# Substitutions in a minibinder against a Vibrio ferric citrate-binding protein

The starting design was a 63-residue helical minibinder, modelled with its second helix lying against the Fe3+-citrate ABC transporter substrate-binding protein of Vibrio parahaemolyticus.

Target sequence: MRKRKPELLDAPEAFKTNTGFRFISKSDVAFKITIPRPHGGYLYRTVGLLKLGEEKALRKALKERDQLGKELWGKFWSKIISDYTYLSHLPRNLEPVYFLDPADTSKLGEYRANWTKFVDGKKDKVARRYRVSAHGKLGAYMLAKKELQEAYKDKLDLLKFMGRNSVLTMK

Starting design: DDDEEVLRLMRKAFAGGFSLGDLRFFRDLMEEARDRGDRRAYRQARRVFRESLRNMRAYLRSQ

Co-folded model of the target and the binder:
């Protein structure tokens, strides 16, 4: 039987497991499967290795991980496994954040669209800001909201699946 | 009357994963415009608020 290539071989340390396979860790007695649930929490399973031996237990753990993962995540599971950043730093919502910059002489503040992207596996924080003095309160908020929707446009179905919908999703 | 329905829908939206912050922001805009007598600002905020409610209701029906 052909051995599977570890998914996390080239991943940064923050994403690695001691098996190199996503959502699978190894103890002295078992492989532990830990899969995040779409709406929060985790699904746990174990596959004992003392009776089966490490090779058979790992194959069983991978098979069970993928069965449970597809059951939990449906069409998103393939991307979750192939891209270790796919679920990282996802926003809980797409809400602009108010900030009053002390240097803002108008004292009206601004709305910010903040998001995280990954460049070569490294986190990169991006911000766009819209001053109330320039756009009005509603205008600044809506411009920031549009930026958040554009930044996450390729993950909107994922976020909706996870229950993180935006009530201002216009299309 | 409308306030009670909005609060009920916001609770359902939160349970369904919709963001309550957007609805609160538009509600606050409407109240602020009403308090200062700015009818144009009130109508603009109300239009966006009602559009948001329509989107939320449409999502809940598709569940």
């Amino acid at each position: 039987m052909r051995k599977r290539k570890p998914e996390l071989l080239d991943a940064p340390e923050a994403f690695k497991t001691n098996t190199g396979f996503r959502f699978i860790s190894k103890s002295d007695v078992a492989f532990k499967i830990t899969i995040p649930r779409p709406h929060g929490g985790y699904l746990y399973r174990t596959v004992g290795l003392l009776k089966l031996g490490e090779e058979k237990a790992l194959r069983k753990a991978l098979k069970e991980r993928d069965q449970l993962g597809k059951e939990l995540w449906g069409k998103f599971w393939s991307k979750i496994i192939s891209d270790y950043t796919y679920l990282s730093h996802l926003p809980r919502n797409l809400e602009p954040v108010y900030f009053l910059d002390p240097a803002d002489t108008s004292k009206l503040g601004e709305y910010r669209a903040n998001w995280t992207k990954f460049v070569d596996g490294k986190k990169d924080k991006v911000a766009r800001r819209y001053r109330v003095s320039a756009h009005g309160k509603l205008g600044a908020y809506m411009l920031a909201k549009k930026e958040l929707q554009e930044a996450y446009k390729d993950k909107l179905d994922l976020l909706k699946f996870m229950g993180r919908n935006s009530v201002l999703t216009m299309k | 009357d409308d306030d009670e329905e909005v609060l009920r829908l916001m609770r359902k939206a939160f349970a369904g994963g919709f963001s309550l912050g957007d609805l609160r922001f538009f509600r606050d805009l409407m109240e602020e415009a009403r308090d200062r007598g700015d009818r144009r600002a009130y109508r603009q905020a109300r239009r966006v608020f009602r559009e948001s409610l329509r989107n939320m209701r449409a999502y809940l029906r598709s569940q």

Binder residues Phe25, Phe26 and Leu29 together covered a target surface formed by Tyr111, Lys137, Leu138, Tyr141 and Met142. On either side, binder Asp22 and Glu32 formed salt bridges with target Lys145 and Lys137, respectively. Binder Ser19 and the Gly21 backbone hydrogen-bonded to target Glu95, while the third helix reached target Leu138 through Val48 and Asn165 through Tyr59.

All structures and effects were computed by prediction, and none was measured. Each variant was compared with the parent sequence, meaning the best design up to that point.

## 1. S19R

S19R made predicted binding much weaker. Ser19, in a binder loop, had hydrogen-bonded to target Glu95, whereas the arginine variant could not be docked with confidence. Arginine might pair with a glutamate, but target Arg92 and Arg164 also lay nearby and may have repelled it.

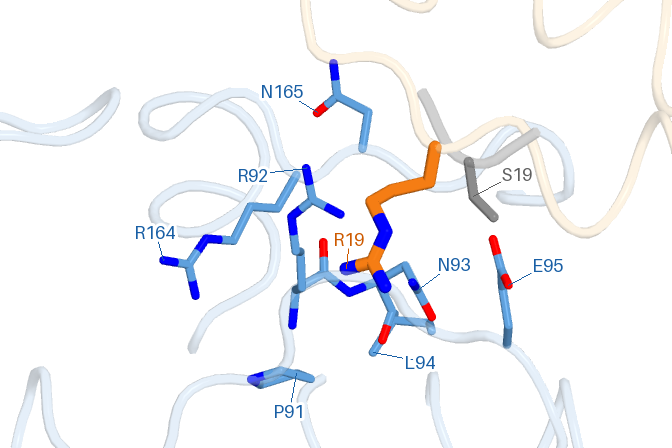
S19R overlaid on the parent pose near target Arg92, Glu95 and Arg164, with the old side chain gray, the new one orange and target residues blue. These views use one predicted model apiece and draw its polar contacts as dashes; the text follows the consensus of the predictions, so the two can differ.

## 2. L29M

For L29M, the prediction in short was worse binding. Methionine rested on target Lys137 and Leu138 as leucine had, and binder Phe18 and Asn55 gained contacts elsewhere. The contacts did not explain the decline, although compact, branched leucine may fit better than flexible methionine.

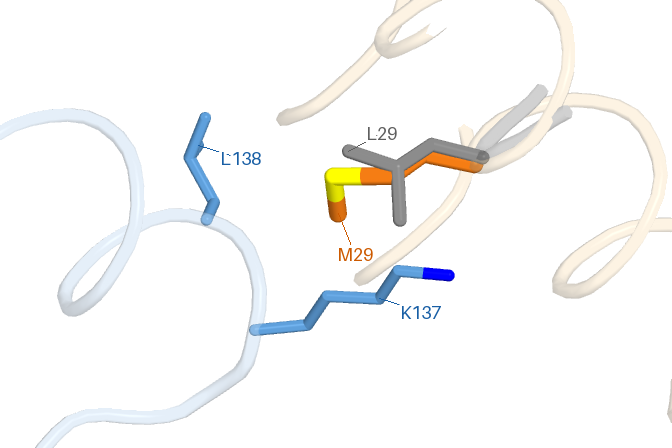
L29M beside target Lys137 and Leu138.

## 3. Y59W

When Y59W was introduced into the parent sequence, predicted binding improved. Tyr59 had packed against and hydrogen-bonded to target Asn165. Tryptophan instead lay against target His39 and Gly163 and hydrogen-bonded to the Phe161 backbone, while binder Glu51 gained contacts with target Leu168 and Thr169. The indole probably suited this site by combining a broad ring with a hydrogen-bond donor. Y59W was carried forward.

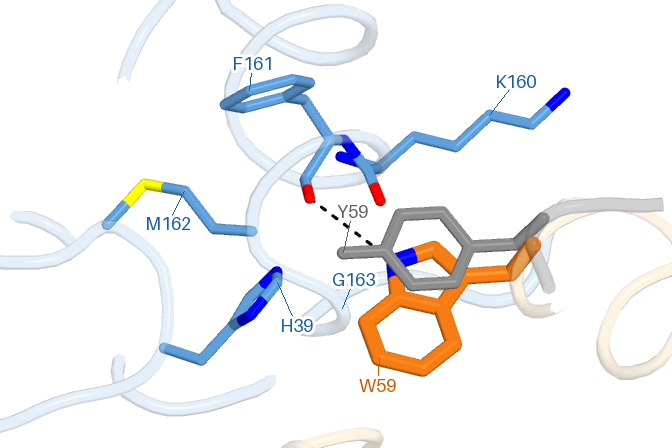
Y59W near target His39, Phe161 and Gly163, with the old binder overlaid on the new pose.

## 4. Q44I

With Q44I, the binder was expected to bind less avidly. Gln44, on the third helix, had only grazed target Leu138, and isoleucine made no lasting contact. The binder shifted, bringing its first helix against the target and taking its Phe18 and Ser19 away from target Gly163. This displacement may have mattered more than the faint contact lost at position 44.

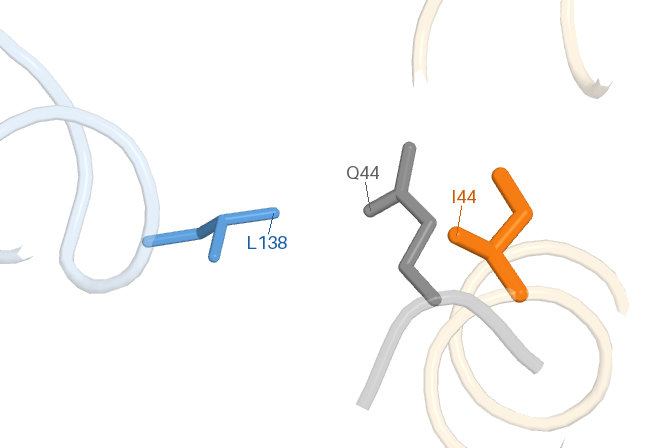
Q44I with target Leu138.

## 5. E32R and R47Y

Following E32R and R47Y, the modelled complex showed severely impaired binding. Glu32 had paired with target Lys137, while Arg47 had no stable target partner. No reliable pose emerged for the variant. Placing a positive charge beside the lysine was a plausible cause, but the two substitutions were not separated.

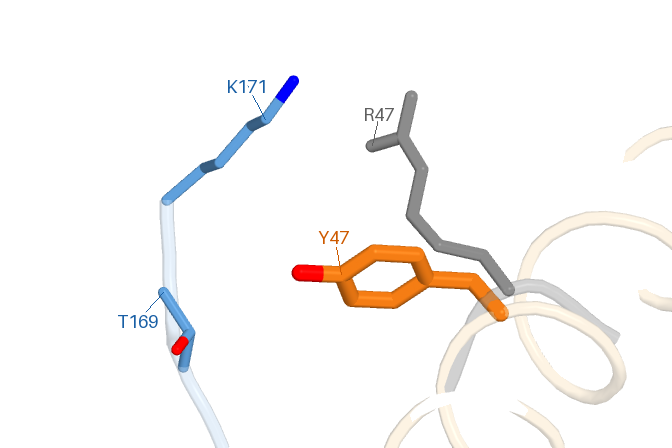
R47Y overlaid on the parent pose near target Thr169 and Lys171.

## 6. D22A

On evaluation of D22A, the binder was predicted to bind far more weakly than the parent sequence. Asp22 had hydrogen-bonded to target Tyr141 and formed a salt bridge with Lys145, despite lying near the like-charged Glu95. Alanine kept neither bond, instead touching target Leu168 and reaching Glu95 through its backbone. Binder Ser19 and Gly21 also lost their bonds to Glu95. The carboxylate's interactions apparently outweighed any repulsion.

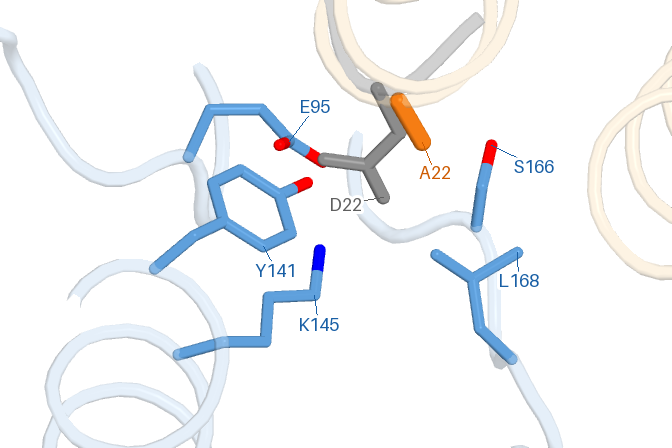
D22A among target Glu95, Tyr141, Lys145 and Leu168.

## 7. F18L and S19Y

F18L and S19Y together made little difference to predicted binding. Leu18 sat against target Gly163 as Phe18 had. Tyr19 gave up the serine's bond to target Glu95 but kept the backbone bond to Gly163 and lay along Arg92, Asn93 and Arg164. This packing may have offset the losses, which included the bond from binder Trp59 to target Phe161. Position 19 could evidently hold a large neutral residue in this pairing, but the parent sequence was kept.

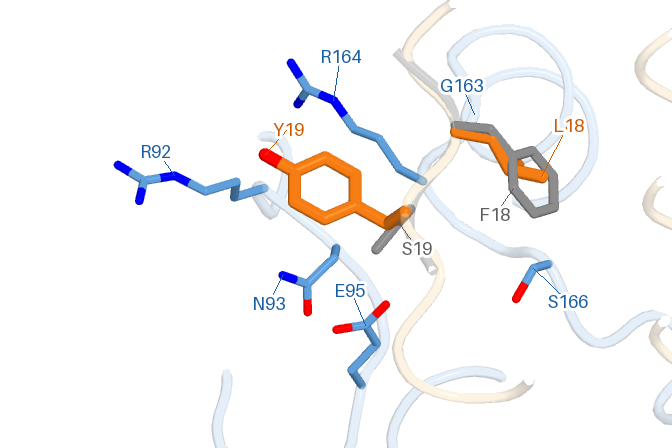
F18L and S19Y near target Arg92, Asn93, Glu95, Gly163 and Arg164.

## 8. E32W and Q44F

For E32W with Q44F, the short answer was a prediction of much worse binding. Trp32 leaned on target Lys137 but could not form the salt bridge, and Phe44 lost the light contact with target Leu138. The binder again moved, its loop leaving target Gly163. The shift resembled that with Q44I, so the lost charge pair may have been only part of the cause.

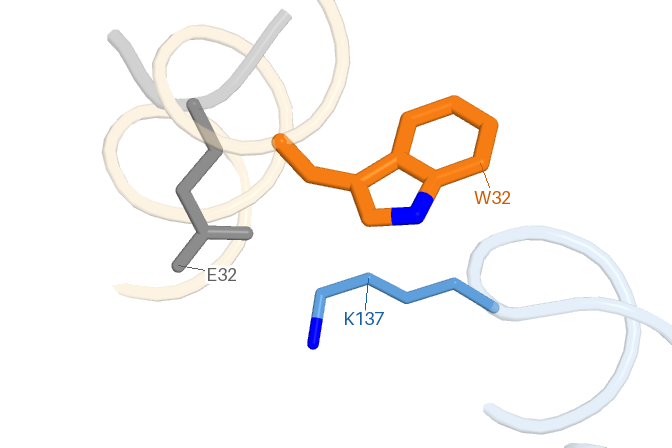
E32W beside target Lys137.

## 9. G16Y and R46L

When G16Y and R46L were introduced, predicted binding weakened. Gly16, on the first helix, had brushed target His39, and Arg46 had made no consistent contact. Neither replacement engaged the target, and the pose shifted, parting binder Phe18 and Ser19 from target Gly163. Glycine may permit a backbone shape that positions the adjoining loop, although its role was not isolated.

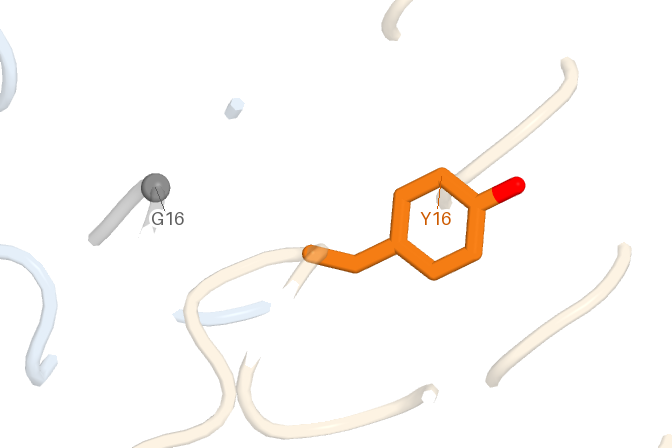
G16Y with the old binder overlaid on the new pose and no target residue near enough to draw.

## 10. D22Y

With D22Y, the binder was expected to bind far less avidly. Tyrosine removed the charge that had paired with target Lys145 and put a bulky ring where aspartate had bonded to Tyr141. The model found no dependable placement. Since small alanine had also fared poorly, loss of the carboxylate was a likelier common explanation than crowding.

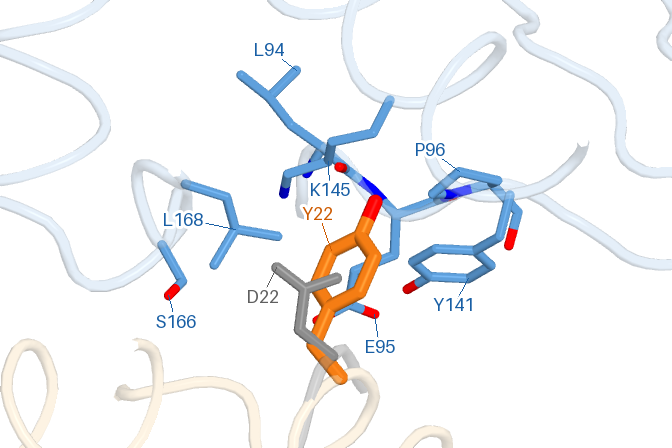
D22Y overlaid on the parent pose among target Glu95, Tyr141, Lys145 and Leu168.

## 11. F18S and L29F

Following F18S and L29F, the complex showed a large loss of predicted binding. Ser18 exchanged packing on target Gly163 for backbone hydrogen bonds to Ser166, while Phe29 still touched target Lys137 and Leu138. The pose shifted, and binder Ser19 lost its bond to target Gly163. Either the smaller loop residue or the bulkier helix residue could have unseated the binder.

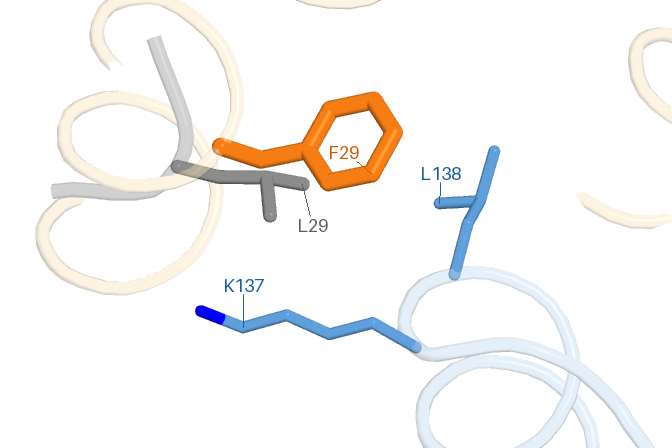
L29F beside target Lys137 and Leu138.

## 12. F18Y and V48L

On evaluation of F18Y with V48L, the binder was predicted to bind more strongly than the parent sequence. Tyr18 preserved the packing on target Gly163. Val48 had only skimmed target Leu138 and Leu168, whereas the longer Leu48 packed against Leu138 and Met170, although binder Phe26 lost contact with target Leu138 and Tyr141. Better filling of this hydrophobic patch may explain the gain, but neither substitution was tested alone. Both were carried forward.

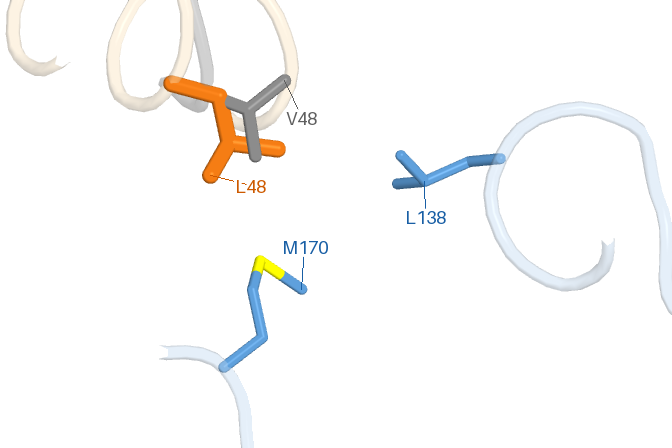
V48L with target Leu138 and Met170.

## 13. L20Y and D22I

L20Y and D22I made predicted binding much weaker. Position 20 remained marginal, trading a light touch on target Glu95 for one on Ser166. Ile22 packed against target Tyr141, Ser166 and Leu168 but lacked the aspartate's hydrogen bond and salt bridge. As with D22A, binder Ser19 and Gly21 released target Glu95, suggesting that nonpolar packing could not replace this polar network.

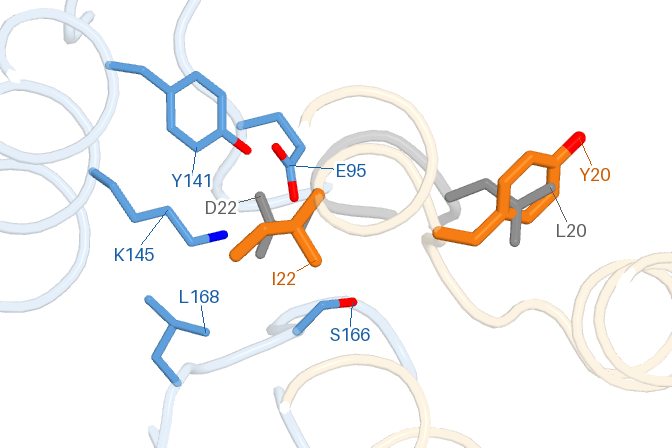
L20Y and D22I near target Glu95, Tyr141, Lys145, Ser166 and Leu168.

## 14. Q44L and Q63S

For Q44L with Q63S, the prediction in brief was much worse binding. In the parent sequence, Gln44 now packed on target Leu138, and the terminal Gln63 lay against and hydrogen-bonded to target His39. Neither replacement held its contact, and the binder slid away from target Gly163. Serine was probably too short to reach His39, but the shift also echoed the earlier hydrophobic substitutions at position 44.

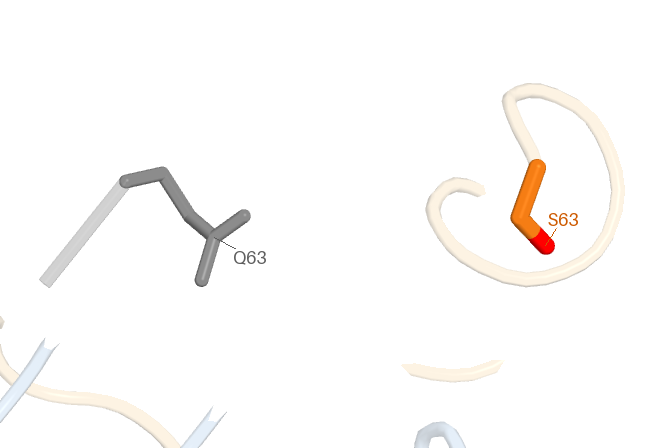
Q63S with the old binder overlaid on the new pose and no target residue close enough to show.

## 15. F25W and S52L

When F25W and S52L were introduced, predicted binding was greatly weakened. Phe25 had nestled among target Tyr111, Lys137, Leu138 and Tyr141. The binder now took a different pose, with Trp25 against target Met142, Lys145, Lys146 and Gln149. Position 52, on the third helix, swapped a faint contact with target Ser166 for one with Leu138. The indole may have been too large for the original site, though Leu52 could have contributed.

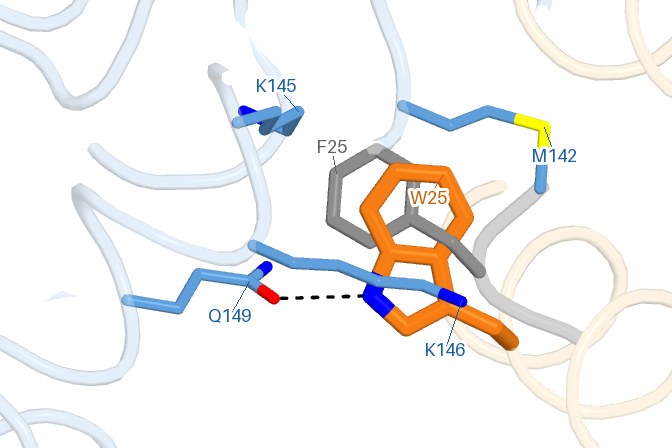
F25W near target Met142, Lys145, Lys146 and Gln149, with the old binder overlaid on the new pose.

## 16. F25Y and E32D

With F25Y and E32D, the binder was expected to bind much less avidly. Tyr25 stayed against target Tyr111 and Tyr141 and hydrogen-bonded to the Lys137 backbone, but no longer packed on Lys137 or Leu138. Asp32 retained the salt bridge to Lys137. The added hydroxyl may have spoiled a close nonpolar fit, or the shorter acid may have paired less well.

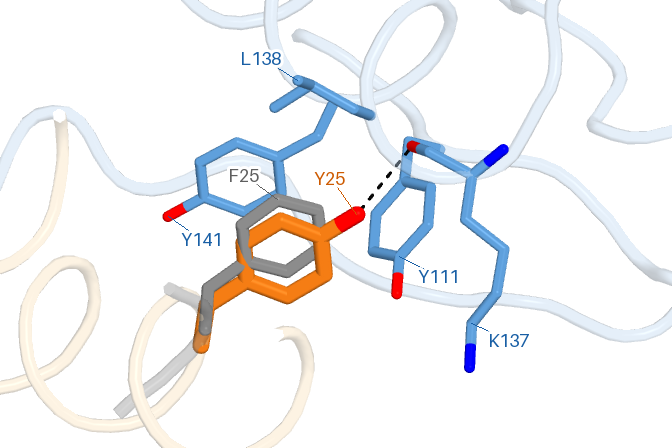
F25Y among target Tyr111, Lys137, Leu138 and Tyr141.

## 17. N55D

Following N55D, the complex showed essentially unchanged predicted binding. Asn55, on the third helix, had lightly touched target Ser166, Val167 and Leu168. Aspartate packed on Ser166 and formed a salt bridge with target Lys160, and binder Glu51 gained hydrogen bonds to target Thr169. The cost of stripping water from the charges may have cancelled these gains. The parent sequence was kept.

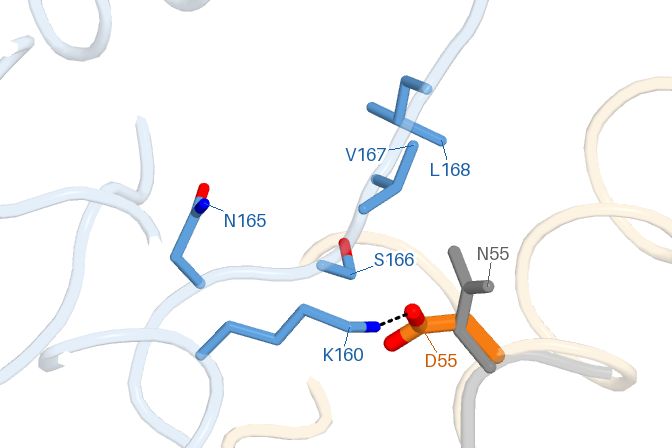
N55D near target Lys160, Ser166, Val167 and Leu168.

## The best design and what the target favored

The best design carried F18Y, V48L and Y59W and was predicted to bind far better than the starting design, with a confidently modelled interface.

Final design: DDDEEVLRLMRKAFAGGYSLGDLRFFRDLMEEARDRGDRRAYRQARRLFRESLRNMRAWLRSQ

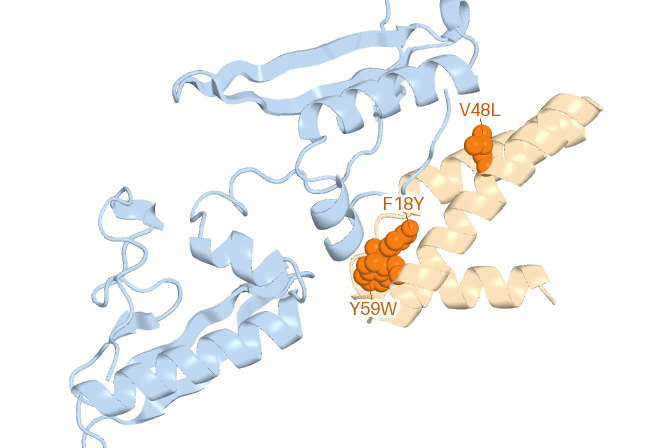
The whole final complex, with the target pale blue, the binder pale orange and the side chains that differ from the start as orange spheres.

The predictions favored a hydrophobic core on the binder's second helix, with Phe25 against target Tyr111, Lys137, Leu138 and Tyr141, Phe26 on Met142, and Leu29 on Lys137 and Leu138. They also favored acids flanking this core: binder Asp22 for target Tyr141 and Lys145, and binder Glu32 for target Lys137.

Beyond the core, the favored binder residues were tryptophan at 59, facing target His39 and the Phe161–Gly163 backbone, and leucine at 48, facing target Leu138 and Met170, together with tyrosine at 18. A large side chain at 18 and the backbone of 19 held the loop on target Gly163, a contact lost in many weaker variants.

The predictions argued against removing the acid at binder position 22, placing arginine at 19, or using methionine at 29 or a hydrophobic residue at 44. Variants that altered Gly16, Phe25, Glu32 or Gln63 also fared worse, though always alongside a second substitution. Added contacts alone did not ensure a predicted gain, and both improvements came from modestly enlarged side chains around an unchanged core.